# A nanobody against a Marinomonas acetyltransferase

A threonine sits one step from the end of the target chain, between a phenylalanine and the closing glycine. This short tail belongs to a GNAT family acetyltransferase from Marinomonas, and the starting nanobody is modelled against it, a nearby helix and neighbouring loops.

Target sequence: MQTHTLTVERVPALWFLLVKKFYQQHYPSGKPNKADPIWVLKEGHNIVSAVRLKQLSDCQLLTAMVTAPQHREKGLGGYLLNAIESALAEKACYCFAFSHLVPFYQKHGFCPIKPEQLPSLLAQRFNAYTAQGRQLSPMLFTG

Starting nanobody: EVQLVESGGGVVQPGGSLRLSCVASRITIRNRLMAWYRQTPGNQRDWLATIFISGSTKYADSVKGRFTVSRDNAKNTVYLQMNSLRPEDTALYYCRDLVSGYWGQGTLVTVSS

The two are predicted to dock like this:
Amino acid sequence: MQTHTLTVERVPALWFLLVKKFYQQHYPSGKPNKADPIWVLKEGHNIVSAVRLKQLSDCQLLTAMVTAPQHREKGLGGYLLNAIESALAEKACYCFAFSHLVPFYQKHGFCPIKPEQLPSLLAQRFNAYTAQGRQLSPMLFTG
Amino acid sequence: EVQLVESGGGVVQPGGSLRLSCVASRITIRNRLMAWYRQTPGNQRDWLATIFISGSTKYADSVKGRFTVSRDNAKNTVYLQMNSLRPEDTALYYCRDLVSGYWGQGTLVTVSS
């Protein structure tokens, strides 16, 4: 049982630099963008997990999901996903899960889909990633 | 090819209630993520509520506790129960199949004394 407060919040513009440092430290390729909502899980004042919801005109892509190494295996990524379900509900929300993370996303309301079921913009992005050799499964948040 | 037809809009006094219906054809709503949005003139459509395939629901903060989304799979219909209506709820209300992206035509709700 943890003795300190967990909070989930959308990162305001004023705090963007703190989230940028978190990504630089734990997920450098995740490059946060002020234009897309970023949600963080904090333990006390410390960011311990983060995720970005990239906004497209008719849908969104959940990306850049990261939990700090010392906090992994404690369910904190799932806690973050559960806490932002309203944001996931606002538009069709997809993710491109690494093959080993498919069970994690399935536990939290995502369902595998065929690449042909992706909207065209996401299909193009998915094809580019897999052409680079990444082992990804497209998924849709179904609740 | 998806067709969504909203109905149930009208004029109502502040504090009143309305139930909107969205009848779907050429899809089975049991297997769909269905959502309600509203739009005032000159603005983007605002998300209000989603009902997931599982039957679970999520709401925008502005309507939580006042609006309830539900579905009747036998009638292939999604509902929006709107209680404690306010003048700021005046808008054109749309349902949407989130997976296909198709919209209904909208139904007008006017809340005024």
């Amino acid at each position: 049982m943890q003795t300190h407060t967990l909070t989930v919040e959308r990162v305001p513009a004023l705090w963007f630099l703190l989230v940028k440092k978190f990504y630089q430290q734990h997920y450098p390729s995740g490059k946060p963008n002020k234009a897309d909502p970023i949600w963080v899980l904090k333990e006390g004042h410390n960011i311990v997990s983060a995720v970005r919801l990239k906004q497209l005109s008719d849908c969104q892509l959940l990306t850049a999901m990261v939990t700090a190494p010392q906090h992994r295996e404690k369910g904190l990524g799932g806690y973050l996903l559960n806490a932002i379900e309203s944001a996931l509900a606002e538009k069709a929300c997809y993710c491109f899960a690494f093959s080993h993370l498919v069970p994690f996303y399935q536990k939290h309301g995502f369902c595998p889909i065929k690449p042909e079921q992706l909207p065209s913009l996401l299909a193009q992005r998915f094809n580019a990633y897999t052409a680079q050799g990444r082992q990804l499964s497209p998924m849709l948040f179904t609740g | 090819e998806v067709q969504l037809v909203e109905s149930g809009g009208g004029v109502v006094q502040p504090g009143g209630s309305l139930r909107l219906s969205c009848v779907a054809s050429r899809i089975t709503i049991r297997n769909r993520l269905m959502a309600w949005y509203r739009q005032t003139p000159g603005n983007q459509r605002d998300w209000l509520a989603t009902i997931f395939i599982s039957g679970s629901t999520k709401y925008a903060d502005s309507v939580k506790g006042r609006f309830t989304v539900s579905r009747d799979n036998a009638k292939n219909t999604v509902y929006l129960q709107m209680n404690s209506l306010r003048p700021e709820d005046t808008a054109l209300y749309y349902c949407r199949d989130l997976v296909s992206g198709y919209w209904g035509q909208g139904t007008l709700v006017t809340v005024s004394s």

All structures and binding changes here come from computer prediction, not measurement. Numbering runs sequentially along each chain, without an antibody scheme. Mutations are always in the nanobody, and each mutant is compared with the template, the best design so far.

## L33Y and F52Y

L33 in CDR1 touches target T142, while F52 in CDR2 rests against target A89, F141, T142 and G143. True or false: L33Y with F52Y makes the nanobody a weaker predicted binder.

True, it becomes weaker. The mutant has no reliable placement. Two tyrosines may crowd the tail, though neither can be blamed individually here.

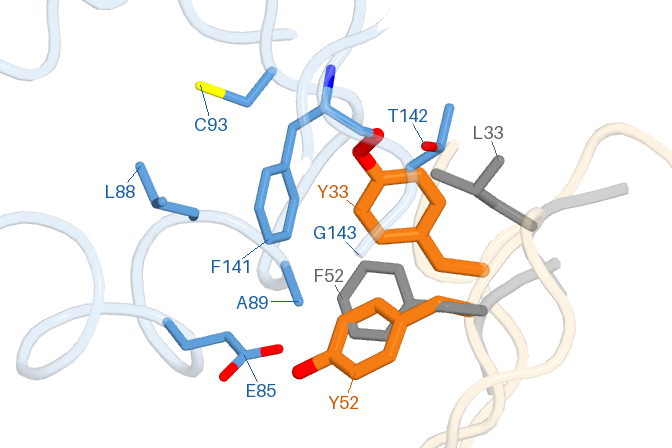
L33Y and F52Y near target A89 and F141 to G143, with old side chains gray, new ones orange and target residues blue. These views use one predicted model apiece and draw its polar contacts as dashes; a bond that most other predictions lack is treated as absent in the text.

## Y59W and R96N

Y59 in CDR2 grazes target S86, and R96 in CDR3 forms a salt bridge with target D58. Is the Y59W/R96N mutant predicted to hold on as well as the template?

No, it holds on less well, and its position is uncertain. Asparagine is too short and uncharged to replace the salt bridge, but the tryptophan could also contribute.

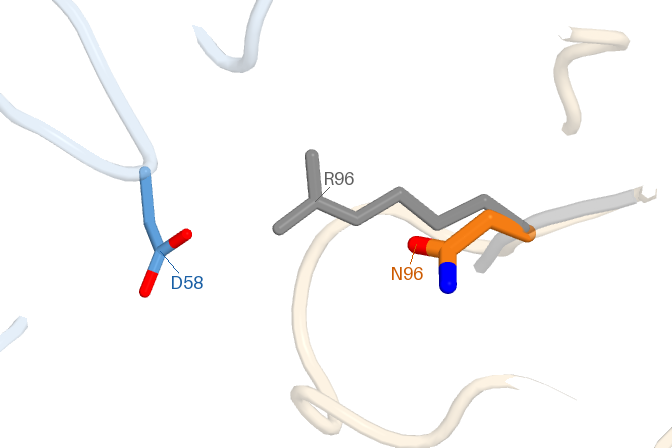
R96N near target D58, overlaid on the template's pose.

## T50S and K58G

In CDR2, T50 hydrogen-bonds to the backbone of target A89. The nanobody's K58 lies against target E85 and A89, pairing its charge with E85. Is T50S with K58G a predicted upgrade?

No, a downgrade, with no dependable binding geometry. Serine keeps a hydroxyl whereas glycine removes the whole lysine side chain, making K58G the likelier cause.

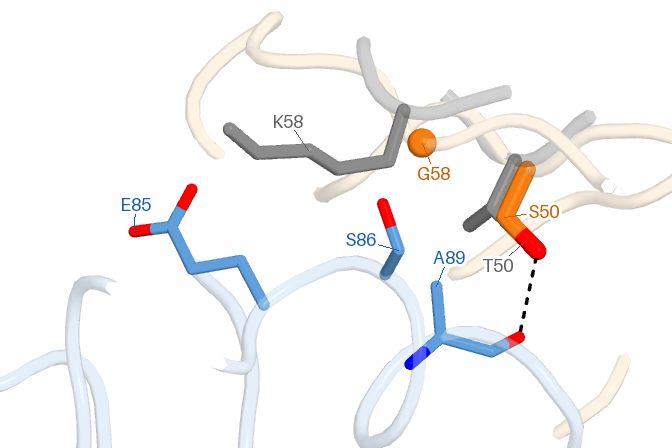
T50S and K58G beside target E85, S86 and A89.

## F52Y

F52 spans target A89 on the helix and F141 to G143 on the tail. How is the computed thermodynamic favourability of binding affected by F52Y alone?

It goes down, and no clear pose emerges. Tyrosine adds only a hydroxyl, so this spot probably lacks the room or the polar partner for it.

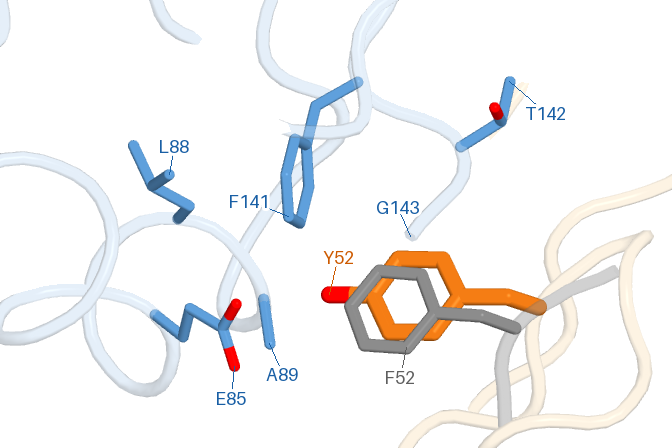
F52Y among target E85, A89 and F141 to G143.

## L33F and R96Y

L33 meets target T142, and R96 pairs with target D58. True or false: L33F with R96Y weakens predicted binding.

True. The mutant finds no convincing fit. Added bulk beside the tail, the lost positive charge, or both could be responsible.

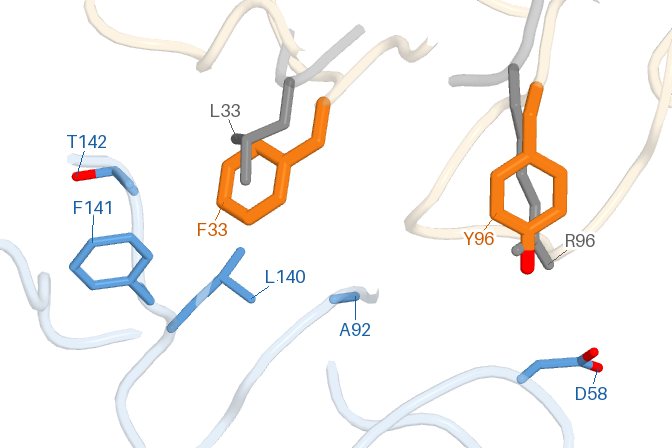
L33F and R96Y with target D58 and L140 to T142.

## L33I

L33 leans on target T142. Is the L33I mutant expected to hold onto the target as well as before?

Yes, and even better, so it becomes the template. I33 touches target L140 as well as T142, and V99 in CDR3 now reaches L140 too. Isoleucine branches closer to the backbone than leucine, a shape that seems to suit this hydrophobic strand without adding bulk.

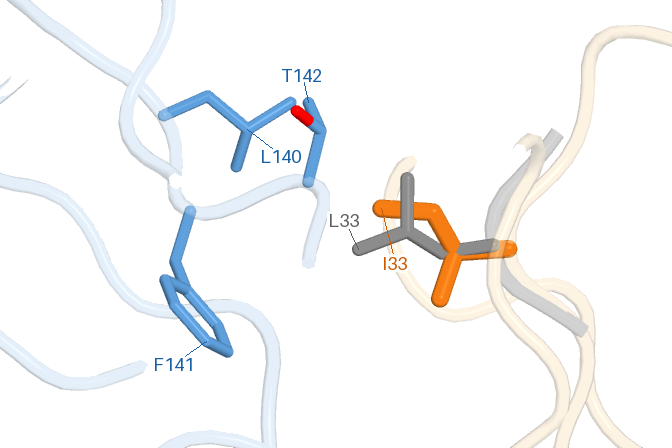
L33I beside target L140, F141 and T142.

## F52Y and R96Q

F52 sits between the target's helix and tail, and R96 bridges to target D58. Is F52Y with R96Q a predicted upgrade?

No, a large downgrade, without a trustworthy pose. F52Y is already unfavourable alone on the starting design, and glutamine cannot form a salt bridge, so the costs may add up.

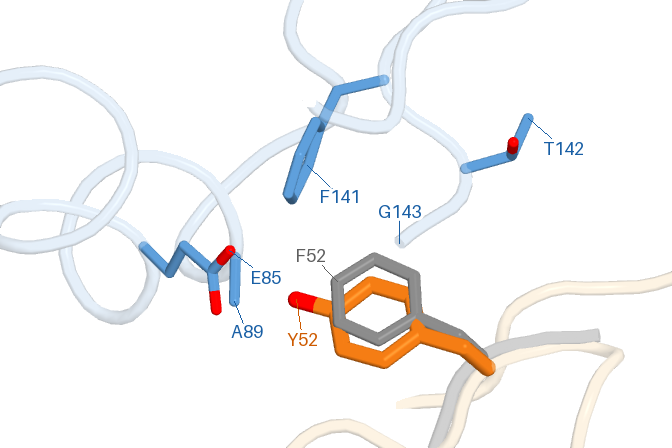
F52Y near target A89 and F141 to G143, overlaid on the template's pose.

## R32S and V99I

R32 in CDR1 has no consistent contact with the target, while V99 touches target L140. How do R32S and V99I affect the computed favourability of binding?

It goes up, and both mutations join the template. S32 also lacks a steady partner, I99 stays on L140, and S54 in CDR2 gains a backbone-to-backbone hydrogen bond with target T142. The extra carbon may cover L140 better, but an indirect effect of R32S is also possible.

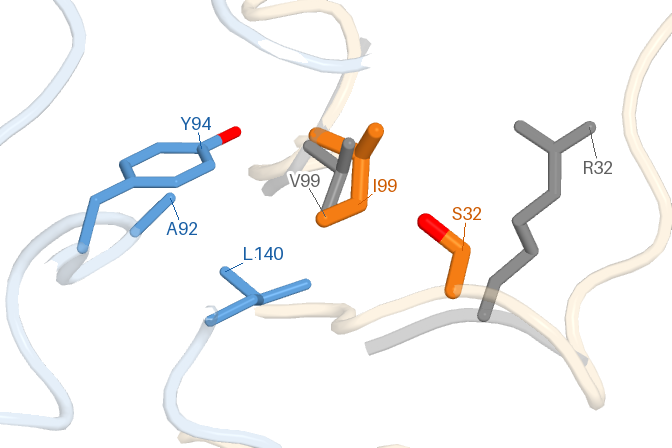
R32S and V99I, shown with target A92, Y94 and L140.

## L98I

L98 in CDR3 nestles against target K91 and A92, in the loop after the helix. True or false: L98I makes the nanobody a weaker predicted binder.

True, it becomes much weaker and has no settled position. The residues are equal in size, so shape is the likely issue: the early branch that suits position 33 may fit this loop poorly.

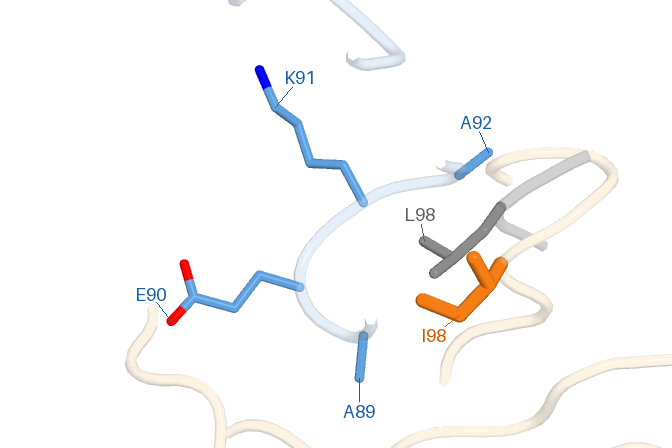
L98I beside target A89 to A92.

## S54N and S56L

In CDR2, S54 bonds backbone to backbone with target T142 and touches G143, which S56 only brushes. Is the S54N/S56L mutant predicted to hold on as well as the template?

No, far less well. N54 hydrogen-bonds to the backbone of target G143 and L56 rests against that glycine, but the bond from position 54 to T142 is gone. That backbone pairing may be worth more than its replacements, though either mutation could have disturbed it.

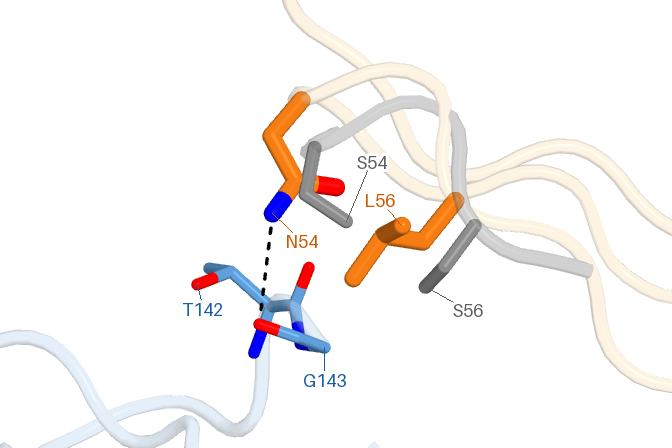
S54N and S56L near target T142 and G143.

## S56R and G101L

S56 skims target G143, and G101 in CDR3 has no steady target contact. Is S56R with G101L a predicted upgrade?

Yes, an upgrade, and the template takes both. R56 forms a salt bridge with target E85, L101 lies against target D58, and S54 gains a hydrogen bond to the backbone of target G143. Arginine offers the reach and charge to meet the acidic helix, while leucine adds contact surface. Either could account for the gain.

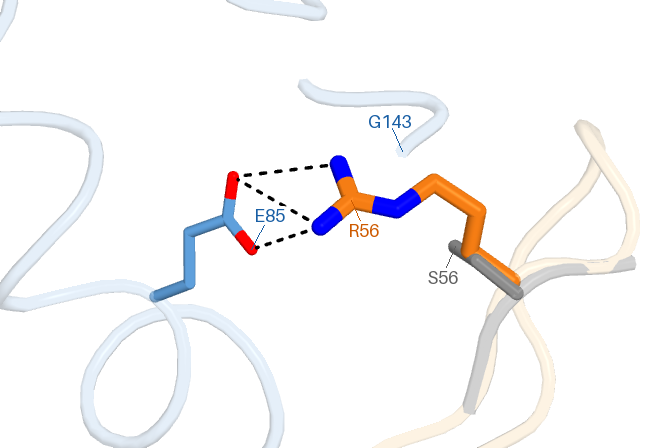
S56R with target E85 and G143.

## F52L and I53S

F52 covers target A89 and F141 to G143. Its neighbour I53 touches target T142 and bonds with it backbone to backbone. How is the computed favourability of binding affected by F52L with I53S?

It goes up, and this mutant becomes the template. L52 touches target E85, F141 and G143, while S53 keeps its predecessor's contacts and adds a hydrogen bond to the T142 backbone. I33 now meets target F141 and T142, and S54 trades its earlier contacts for a backbone-to-backbone bond with G143. Smaller side chains may let CDR2 settle along the tail, though their separate effects are unknown.

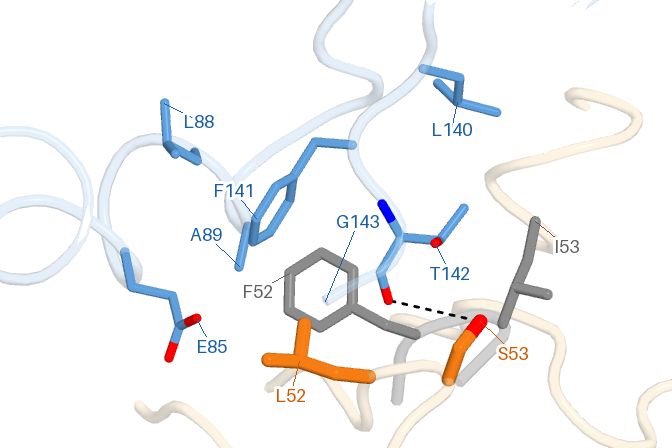
F52L and I53S near target E85, A89 and L140 to G143.

## I33F and L101M

I33 sits against target F141 and T142, and L101 now touches target P119. True or false: I33F with L101M weakens predicted binding.

True, and greatly, leaving the placement unresolved. Every mutant with a ring at position 33 fares worse, which suggests crowding. Each also carries another mutation, however, so the flexible methionine may share the blame.

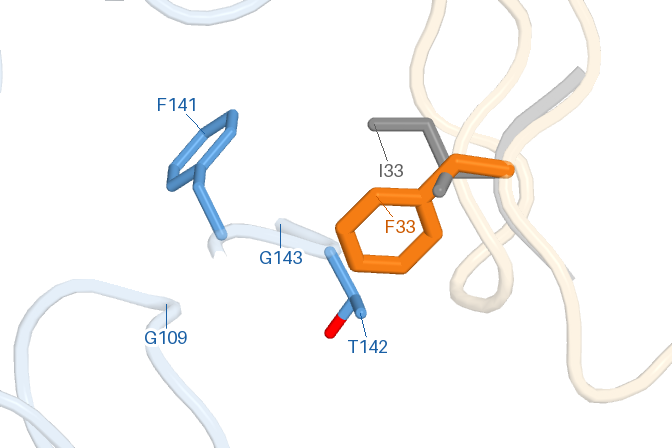
I33F near target F141 to G143, overlaid on the template's pose.

## T50D

T50 touches target A89 and hydrogen-bonds to its backbone. Is the T50D mutant expected to hold on as well as before?

No, much less well, and it has no reliable pose. Aspartate normally cannot donate a hydrogen bond to a backbone carbonyl, and its charge is probably unwelcome near target E90.

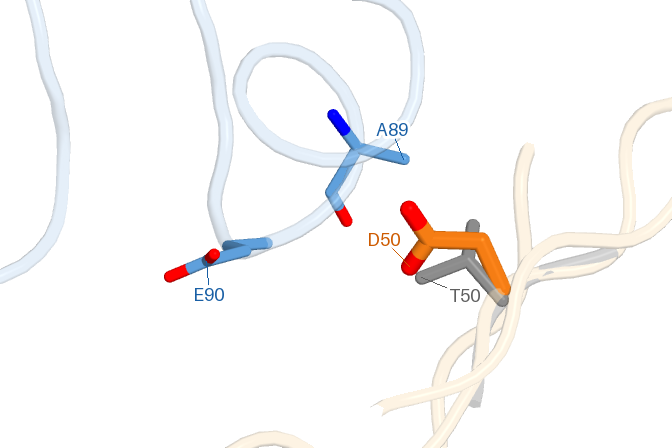
T50D near target A89 and E90, overlaid on the template's pose.

## R96Y

R96 lies against target D58, forming a salt bridge and a hydrogen bond to its backbone. Is R96Y alone a predicted upgrade?

No, a steep downgrade. Y96 only grazes D58, I33 loses target F141 and T142, and L52 loses target E85. New contacts from L52 and S54 to the tail do not compensate. The arginine appears to anchor the wider interface, consistent with every mutant that replaces it faring worse.

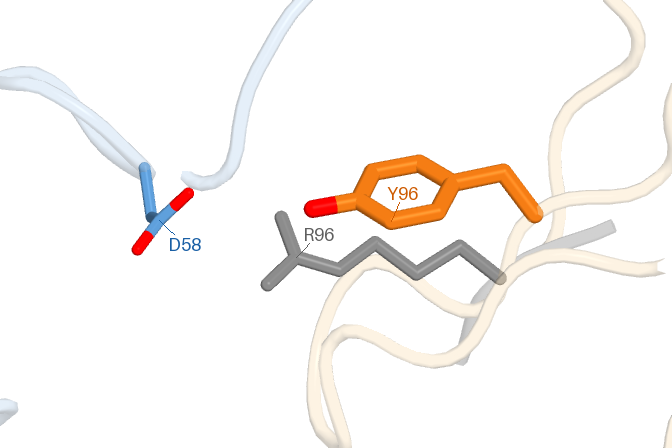
R96Y beside target D58.

## T50S

T50 rests on target A89, bonded to its backbone. How does T50S alone affect the computed favourability of binding?

It is essentially unaffected, and the template stays. S50 keeps both interactions, I33 gains contact with target A89, and S53 loses its added bond to the T142 backbone. The hydroxyl seems to matter more than the methyl, which also points to K58G as the problem in the earlier pair.

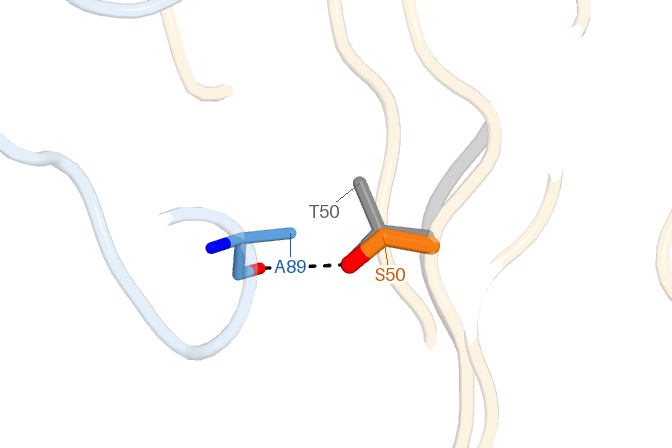
T50S beside target A89.

## What this target wants

The best design carries R32S, L33I, F52L, I53S, S56R, V99I and G101L. Its predicted binding is far better than the starting design's, and its interface is modelled with confidence.

Final nanobody: EVQLVESGGGVVQPGGSLRLSCVASRITIRNSIMAWYRQTPGNQRDWLATILSSGRTKYADSVKGRFTVSRDNAKNTVYLQMNSLRPEDTALYYCRDLISLYWGQGTLVTVSS

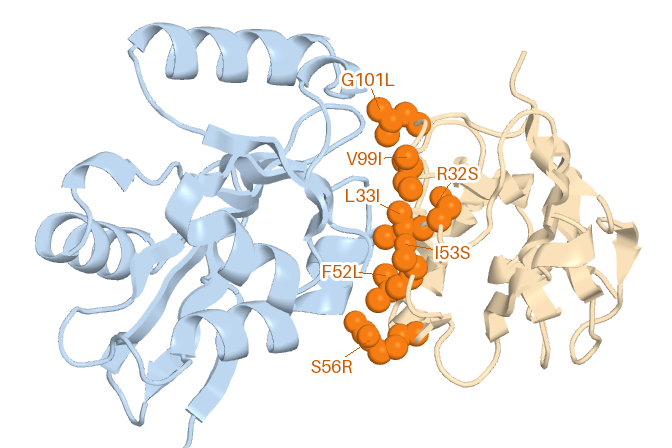
The final complex, with the target pale blue, the nanobody pale orange and side chains that differ from the start as orange spheres.

The predictions favor positive charges facing the target's acids: R96 at target D58, and R56 and K58 at target E85. Of these, only R96 is tested alone. Along the helix, they favor a small hydroxyl side chain at position 50. Framework residues Y37 and W47, never varied, also meet the helix at target E90.

Around the tail, they favor aliphatic I33, L52 and I99, with serines at 53 and 54 bonding to the target's backbone. L98 against target K91 and A92, and L101 against target P119, complete the interface.

They weigh against tyrosine at 52, aspartate at 50, isoleucine at 98 and losing the arginine at 96. On less direct evidence, they also discourage rings at 33, glycine at 58 and the S54N/S56L pair.